# Designing a minibinder against a Bacillus cereus group endonuclease

The target is an endonuclease from the Bacillus cereus group.

Target sequence: MTEIWKDIEGYEGLYQVSNLGRVQSMNHVVKRSTGSSYSVTGKILNPTVDCYGYPSITIRGKNIRVHRLVASEFLTKKPDLNYVNHKDGNKINNNVRNLEWTTNTENILHSLKEGLHSKPKKPVLMLSLKGDLVRRFESISDASRFFGNSGSSGNIHNVCTGKRKTAHGHKWVFEEVE

Starting binder sequence: SDNYEGMTPEQRMRRMFRRRAIMLIKMALRRGRMSDELRAVAMRIVDMLLAGQRISERLLRRLERLVRQQ

Folding the sequences together gives this model.
Amino acid sequence: MTEIWKDIEGYEGLYQVSNLGRVQSMNHVVKRSTGSSYSVTGKILNPTVDCYGYPSITIRGKNIRVHRLVASEFLTKKPDLNYVNHKDGNKINNNVRNLEWTTNTENILHSLKEGLHSKPKKPVLMLSLKGDLVRRFESISDASRFFGNSGSSGNIHNVCTGKRKTAHGHKWVFEEVE
Amino acid sequence: SDNYEGMTPEQRMRRMFRRRAIMLIKMALRRGRMSDELRAVAMRIVDMLLAGQRISERLLRRLERLVRQQ
């Protein structure tokens, strides 16, 4: 996808945003109150991630989320659609193809749907036959890969649920989450 | 947020059920453990809400019970 730059409304000639989610400052001259002036070289800005997980930049003391800038300049906004949704659920991916104007409720529901579709991984503990912890894996799939991934995840699962006594010479339990 | 003043009792209840369902599903996702049944019910509710459909009190109570069992 070819990167296209547009002036940010209200900052024409000073800041631009791209369809790939980058923000740049432009070359310009600053006058001091004393009458002197100096040149400022433009650059690609490096966004910070705010406490809600959104890349943002500061322009003239205002903190602005990048996804809103991209959507404002590259997408047609309908009345009553005041929130911007990341279609893939990745708040870092500010490519315009990944963005849409939505209601707040729709944005929340799309986020929940993505979380529900992707099953959370359940960590498992590999124990010695005496019950001592040998190794923790982030999931049964990770443990199966450690042992060559030859259809072994079902055996590990059955040990965790009590249907089988051992797998791969070890005892197995799901990690308790309190 | 909708204008809460001027809503009918039915509109208020629909909004309350939606808000409660969203809260419960968020809580279950944050905990990181979901039974297959809870996941299926939660997915059904999210799909219904995205389609603009109402959530019955019975379905909401089922969701609440499943979340509490986690």
């Amino acid at each position: 996808m070819t990167e296209i730059w547009k002036d940010i409304e209200g900052y024409e000639g000073l800041y631009q945003v791209s369809n790939l989610g980058r923000v740049q400052s432009m070359n310009h001259v600053v006058k001091r109150s004393t009458g002197s002036s100096y040149s400022v070289t433009g650059k690609i800005l490096n966004p910070t991630v705010d406490c809600y997980g959104y890349p943002s930049i500061t322009i003239r003391g205002k903190n602005i989320r990048v996804h809103r800038l991209v959507a404002s300049e590259f997408l047609t906004k309908k009345p009553d659609l005041n929130y911007v949704n990341h279609k893939d659920g990745n708040k870092i991916n500010n490519n315009v193809r990944n963005l849409e104007w939505t209601t707040n409720t729709e944005n929340i529901l799309h986020s929940l749907k993505e979380g529900l579709h992707s099953k959370p991984k359940k960590p498992v503990l590999m124990l010695s036959l005496k019950g001592d912890l040998v190794r923790r894996f982030e999931s049964i799939s990770d443990a199966s890969r450690f042992f060559g991934n030859s259809g072994s995840s079902g055996n590990i699962h059955n040990v965790c649920t009590g249907k089988r006594k051992t797998a791969h010479g070890h005892k197995w339990v799901f990690e308790e989450v309190e | 947020s909708d204008n809460y003043e001027g809503m009918t009792p039915e509109q208020r209840m629909r909004r309350m059920f939606r808000r409660r369902a969203i809260m419960l599903i968020k809580m279950a996702l944050r905990r990181g453990r979901m039974s297959d049944e809870l996941r299926a019910v939660a997915m059904r509710i999210v799909d219904m809400l995205l389609a603009g459909q109402r959530i019955s009190e019975r379905l909401l109570r089922r969701l609440e019970r499943l979340v509490r069992q986690q």

The structures, and the binding outcomes judged from their interfaces, are all computed rather than measured.

## 1. R39M/D47G

If the binder carried R39M/D47G, would its predicted binding get stronger?

Result: No, it is predicted to weaken. In the starting design, binder R39 hydrogen-bonds to the backbone of target L116, and binder D47 forms a salt bridge with target K113. Neither methionine nor glycine can supply those side-chain interactions, and glycine may also loosen helix 2. The variant has no reliable placement, so these reasons are inferences. The starting design remains the reference, the best so far against which each variant is compared.

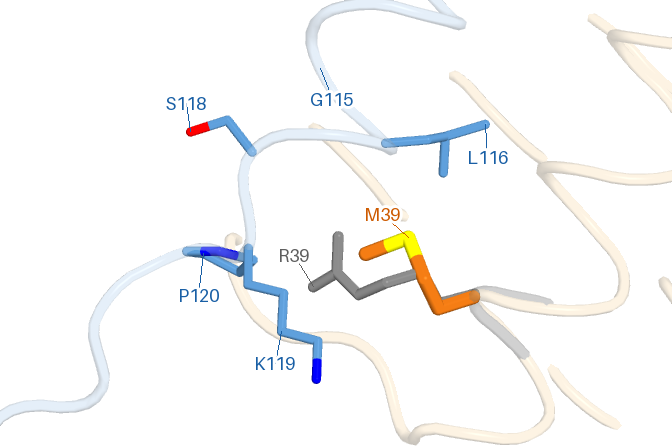
R39M near target L116, S118 and K119, with the old side chain gray, the new one orange and target residues blue. In every panel, a dashed line is a polar contact in that particular model; the discussion ignores those that don't recur across predictions.

## 2. M43V

Is M43V a neutral change as far as predicted binding goes?

Result: Yes, roughly neutral. Binder M43, in helix 2, rests against target K113, L116 and H117. The shorter valine keeps L116 and H117 but no longer reaches K113, suggesting that this particular contact adds little. The reference keeps methionine.

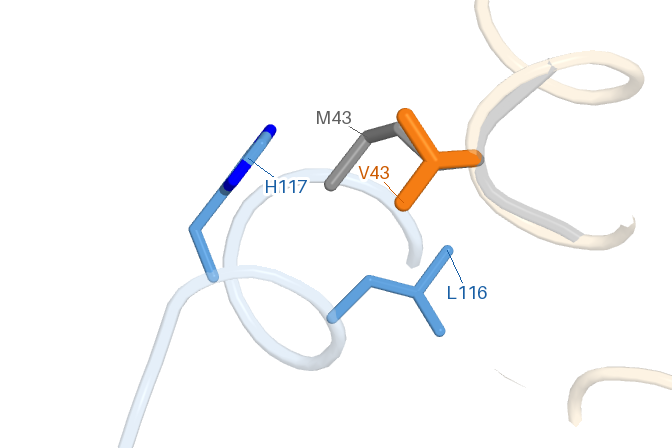
M43V beside target L116 and H117.

## 3. L29F/D47N

How would you characterise the effect of L29F/D47N on modelled binding?

Result: Unfavourable: predicted binding suffers. In the reference, binder L29 in helix 1 lies against target L112, G115 and L116, while binder D47 pairs with target K113. The variant cannot be placed with confidence. Phenylalanine may be too bulky for that patch, and asparagine gives up the negative charge, but either could be responsible. Neither is kept.

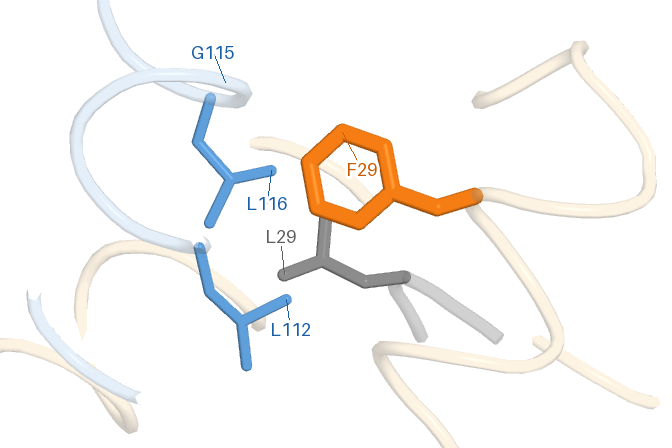
L29F beside target L112, G115 and L116.

## 4. R18Y/L29F

Would R18Y/L29F be expected to mature affinity?

Result: No, it erodes predicted affinity. Binder R18, in helix 1, only grazes target T105 in the reference, whereas binder L29 sits on the patch around target L112 and L116. The variant's position is uncertain. Both variants containing L29F fare worse, which casts suspicion on the aromatic ring without isolating it. The reference stands.

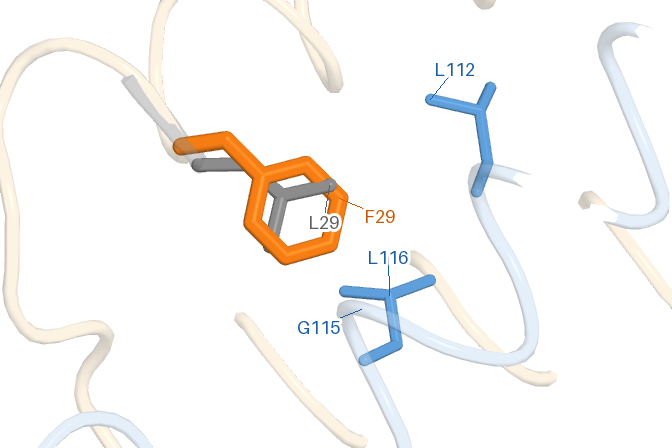
L29F with target L112, G115 and L116.

## 5. M43Y/V46Q

Is the binder predicted to bind better with M43Y/V46Q?

Result: No, the prediction is far worse. In the reference, binder V46 contacts target L109 and K113, a helical turn from where binder M43 meets target K113, L116 and H117. No dependable arrangement emerges for the variant. Glutamine plausibly puts a polar group where a nonpolar one fits, and tyrosine may crowd its neighbours. Both are dropped.

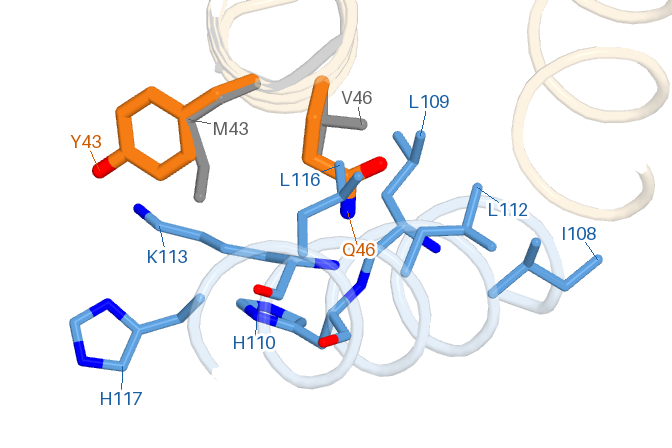
M43Y and V46Q facing target L109, L112, K113, L116 and H117.

## 6. R18E/Q70M

If we make R18E/Q70M, do we lose predicted affinity?

Result: No, predicted affinity stays about the same. Binder position 18 just brushes target T105 with either charge, and position 70, at the binder's end, makes no lasting contact before or after. Such peripheral sites appear tolerant of these mutations. The reference is unchanged.

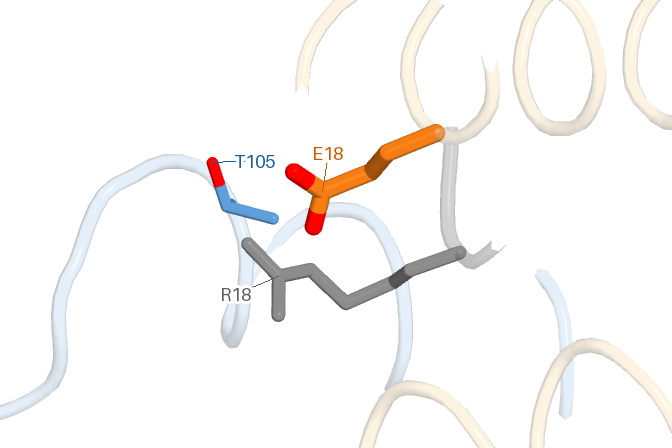
R18E near target T105.

## 7. D36Y/L49P

If the binder carried D36Y/L49P, would its modelled binding strengthen?

Result: No, it is expected to weaken instead. Binder D36 has no persistent partner in the reference, while binder L49 leans on target L109. The variant lacks a trustworthy placement. Both sites lie in helix 2, and proline, unable to donate a backbone hydrogen bond, is the likelier culprit, though it is not tested alone. Neither mutation is retained.

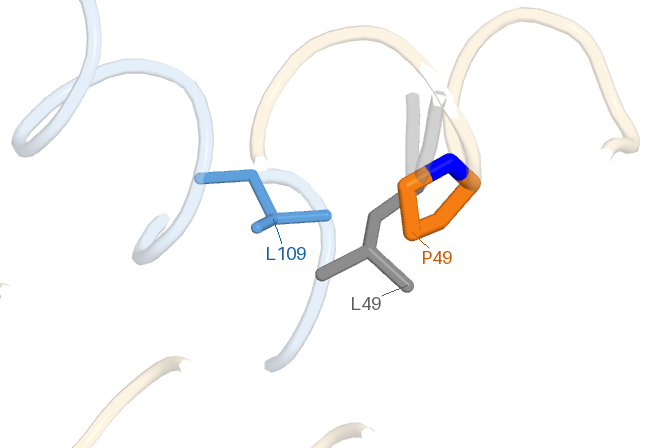
L49P beside target L109.

## 8. M43E/R44E

Is M43E/R44E neutral for predicted binding?

Result: No, it is predicted to be highly beneficial. The binder shifts on the target. Binder E43 keeps methionine's contact with target L116, gives up K113 and H117, and hydrogen-bonds to target S141. Binder R44 has no steady partner, but E44 nestles against target S144, N149, G151 and S153, hydrogen-bonding to S144, S153 and the backbone from S150 through S153.

Elsewhere, binder E37 gains a hydrogen bond to target N158, the backbone of binder A40 bonds to target S153, and binder D47 forms a salt bridge with target R145. Target S152 begins a helix, and the exposed backbone NH groups at such a site typically welcome a carboxylate. That is a plausible source of the gain, although the credit belongs to the pair. This variant becomes the reference.

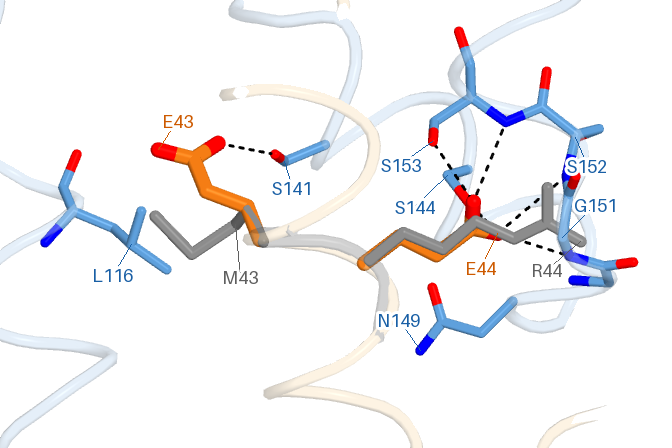
M43E and R44E with target L116, S141, S144 and the stretch from N149 to S153.

## 9. R19D

How would you characterise the effect of R19D on predicted binding?

Result: Favourable: modelled binding improves. Binder position 19, in helix 1, makes no lasting target contact as arginine or aspartate, so contacts do not explain the gain. Reducing the positive charge of an arginine-rich helix might help near a lysine-rich target surface, but that is conjecture. R19D joins the reference.

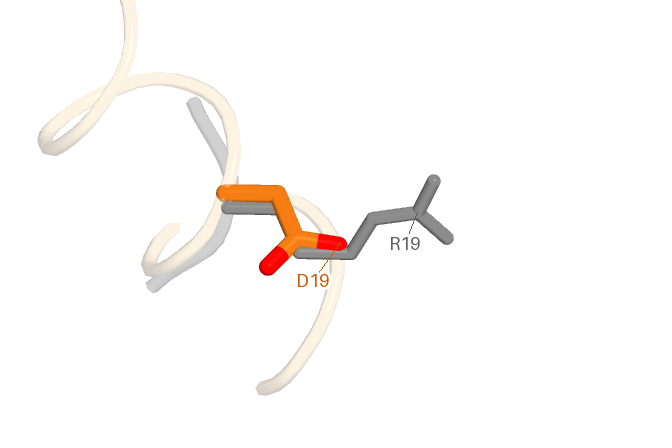
R19D, with no target residue near enough to be drawn.

## 10. R39Q/M48Y

Would R39Q/M48Y count as affinity-maturing in the predictions?

Result: No, it sharply erodes predicted affinity. Like arginine, binder Q39 bonds to the backbone of target L116 and touches target K119, and it removes a close approach of like charges. Binder Y48 keeps methionine's contact with target N149 and adds hydrogen bonds to the backbone of target N149 and G151.

Those changes look attractive, but binder E44 loses its contact with target N149 and its bond to the S150 backbone, and binder A40 loses its bond to target S153. Tyrosine may be disturbing the glutamate's site, though a cost from R39Q cannot be excluded. Both are discarded.

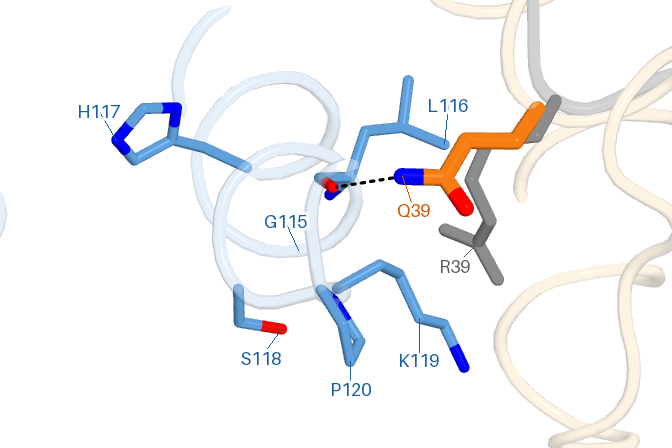
R39Q beside the target stretch from G115 to P120.

## 11. A42V/V46I

Does the modelled binder bind better with A42V/V46I?

Result: Yes, it is predicted to bind better. Binder V42 rests on target L116, as alanine does, and binder I46 adds target L112 to valine's contacts with L109 and K113. Slightly larger nonpolar side chains on helix 2 probably fill this space more snugly.

Hydrogen bonds also appear from the backbone of binder G32 to target K119, and from binder R39 to that lysine's backbone. Binder D36 reaches target K122, while binder I25 and L29 lose touch with target L116 and G115, respectively. Both mutations enter the reference.

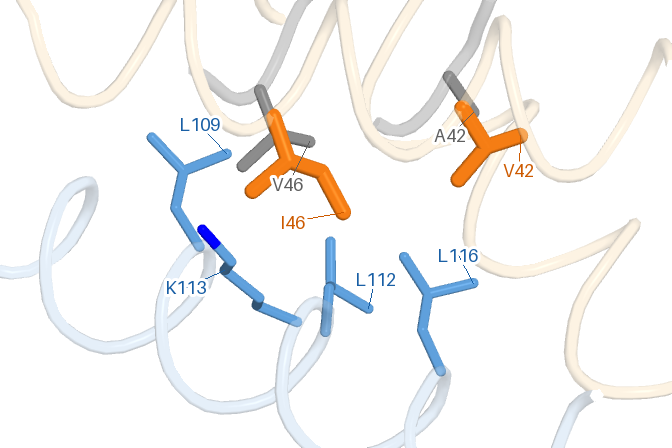
A42V and V46I against target L109, L112, K113 and L116.

## 12. E44R/R62Q

If we make E44R/R62Q, do we lose modelled affinity?

Result: Yes, predicted affinity falls steeply. Restoring arginine at binder position 44 erases the glutamate's network with target S144 and N149 through S153. In helix 3, binder R62 touches target G154 and hydrogen-bonds to N155, whereas Q62 holds neither. Binder D36, A40 and E43 also lose interactions with target K122, I140 and S141, respectively.

New contacts from binder L29 to target K119 and binder E43 to target H117 evidently do not compensate. The outcome fits a central role for E44, although R62Q may share the blame. The reference stays.

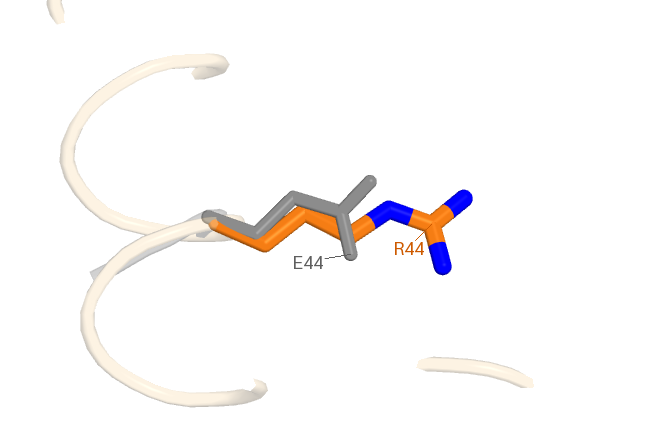
E44R, with no target residue close enough to show.

## 13. E37D/R39E

If the binder carried E37D/R39E, would we expect stronger binding?

Result: No, predicted binding becomes much weaker. Binder position 37 touches target H157 with either acid. Binder R39 lies along target L116, K119 and K121 and hydrogen-bonds to the backbone of L116, K119 and P120. E39 retains only target K119, now with a salt bridge, and binder G32 loses its bond to that lysine.

Arginine can donate hydrogen bonds to backbone carbonyls and glutamate cannot, so matching the nearby charge seems a poor trade. Neither mutation is carried forward.

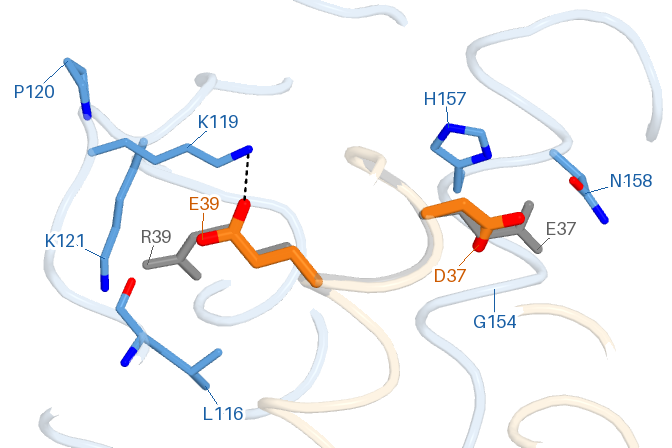
E37D and R39E with target L116, K119, P120, K121 and H157.

## 14. Q11E/L29K

Is Q11E/L29K neutral as far as computed binding goes?

Result: No, it is predicted to be detrimental. Binder position 11, in helix 1, has no steady target contact either way. Binder L29 touches target L112 and L116, but K29 keeps only L112. Binder G32 loses its bond to target K119, and binder R39 loses target P120 and K121 while approaching the like charge of K119.

Hydrogen bonds gained from binder E37 to target N158 and binder Q53 to the target G148 backbone apparently fall short of offsetting this. The reference is retained.

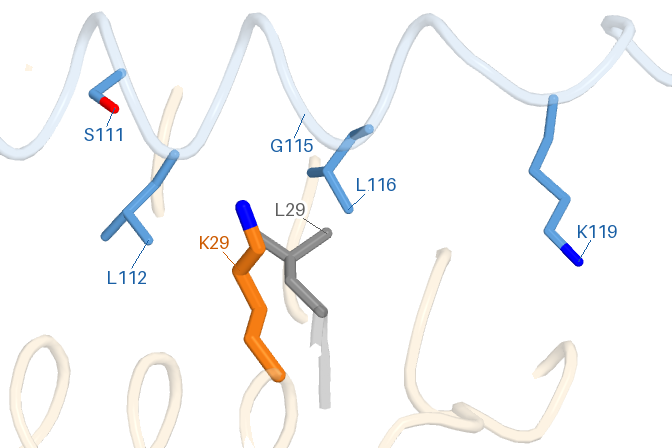
L29K near target L112, G115, L116 and K119.

## 15. E43L/L49Y

How would you characterise the predicted effect of E43L/L49Y on binding?

Result: Very unfavourable: modelled binding suffers greatly. In the reference, binder E43 touches target L116, hydrogen-bonds to S141 and forms a salt bridge with R145, while binder L49 meets target L109. The variant cannot be positioned reliably. Leucine cannot replace the glutamate's polar interactions, and tyrosine may fit poorly, but their shares of the loss are unknown. Both are left behind.

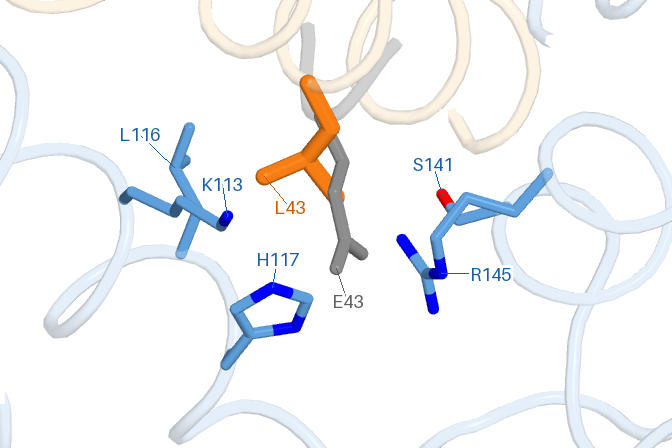
E43L among target K113, L116, H117, S141 and R145.

## 16. L29K

Would L29K alone be predicted to mature affinity?

Result: No, it erodes computed affinity. Where binder L29 sits against target L112 and L116, lysine only skims target S111, L112 and G115. Binder G32 again loses its bond to target K119, and binder R39 loses its bonds to the backbone of target K119 and P120. L29K is therefore harmful without Q11E, probably because a charged side chain suits this nonpolar patch poorly. The reference keeps leucine.

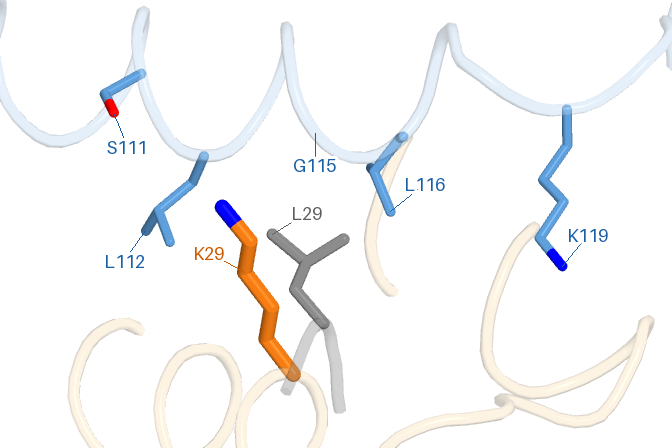
L29K beside target S111, L112, G115, L116 and K119.

## What this target wants from a binder

The best design overall carries R19D/A42V/M43E/R44E/V46I. It is predicted to bind far better than the starting design, and its interface is modelled with confidence.

Final binder sequence: SDNYEGMTPEQRMRRMFRDRAIMLIKMALRRGRMSDELRAVVEEIIDMLLAGQRISERLLRRLERLVRQQ

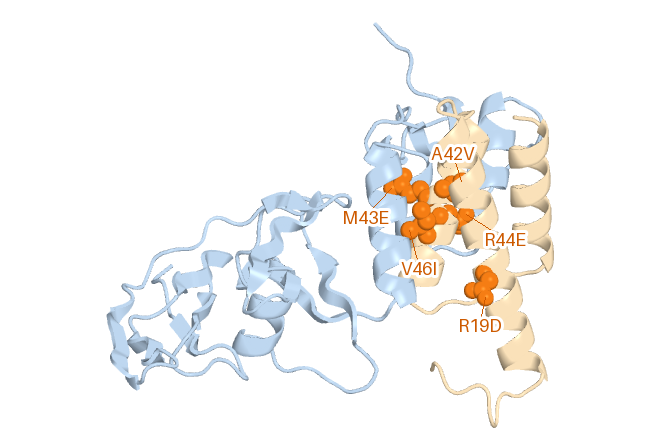
The whole final complex, with the target pale blue, the binder pale orange and side chains that differ from the start as orange spheres.

The predictions favour aliphatic side chains against target L109, L112 and L116. Binder I22, I25, L29, M34, V42, I46, L49 and L50 cover this strip, and modest enlargement at 42 and 46 helps when made together.

They also favour acids along binder helix 2: E43 toward target S141 and R145, E44 toward target S144 and the S150 to S153 backbone, and D47 toward target K113 and R145. Binder position 39 appears to need a long hydrogen-bond donor, with arginine reaching the target backbone at L116, K119 and P120. Away from the interface, aspartate is preferred to arginine at binder position 19, for reasons the contacts leave open.

The clearest thing to avoid is lysine at binder position 29. On the less direct evidence of paired mutations, the predictions also disfavour phenylalanine there, glutamine at 46, proline or tyrosine at 49, tyrosine at 48, replacing R39, and removing the acids at 43, 44 or 47.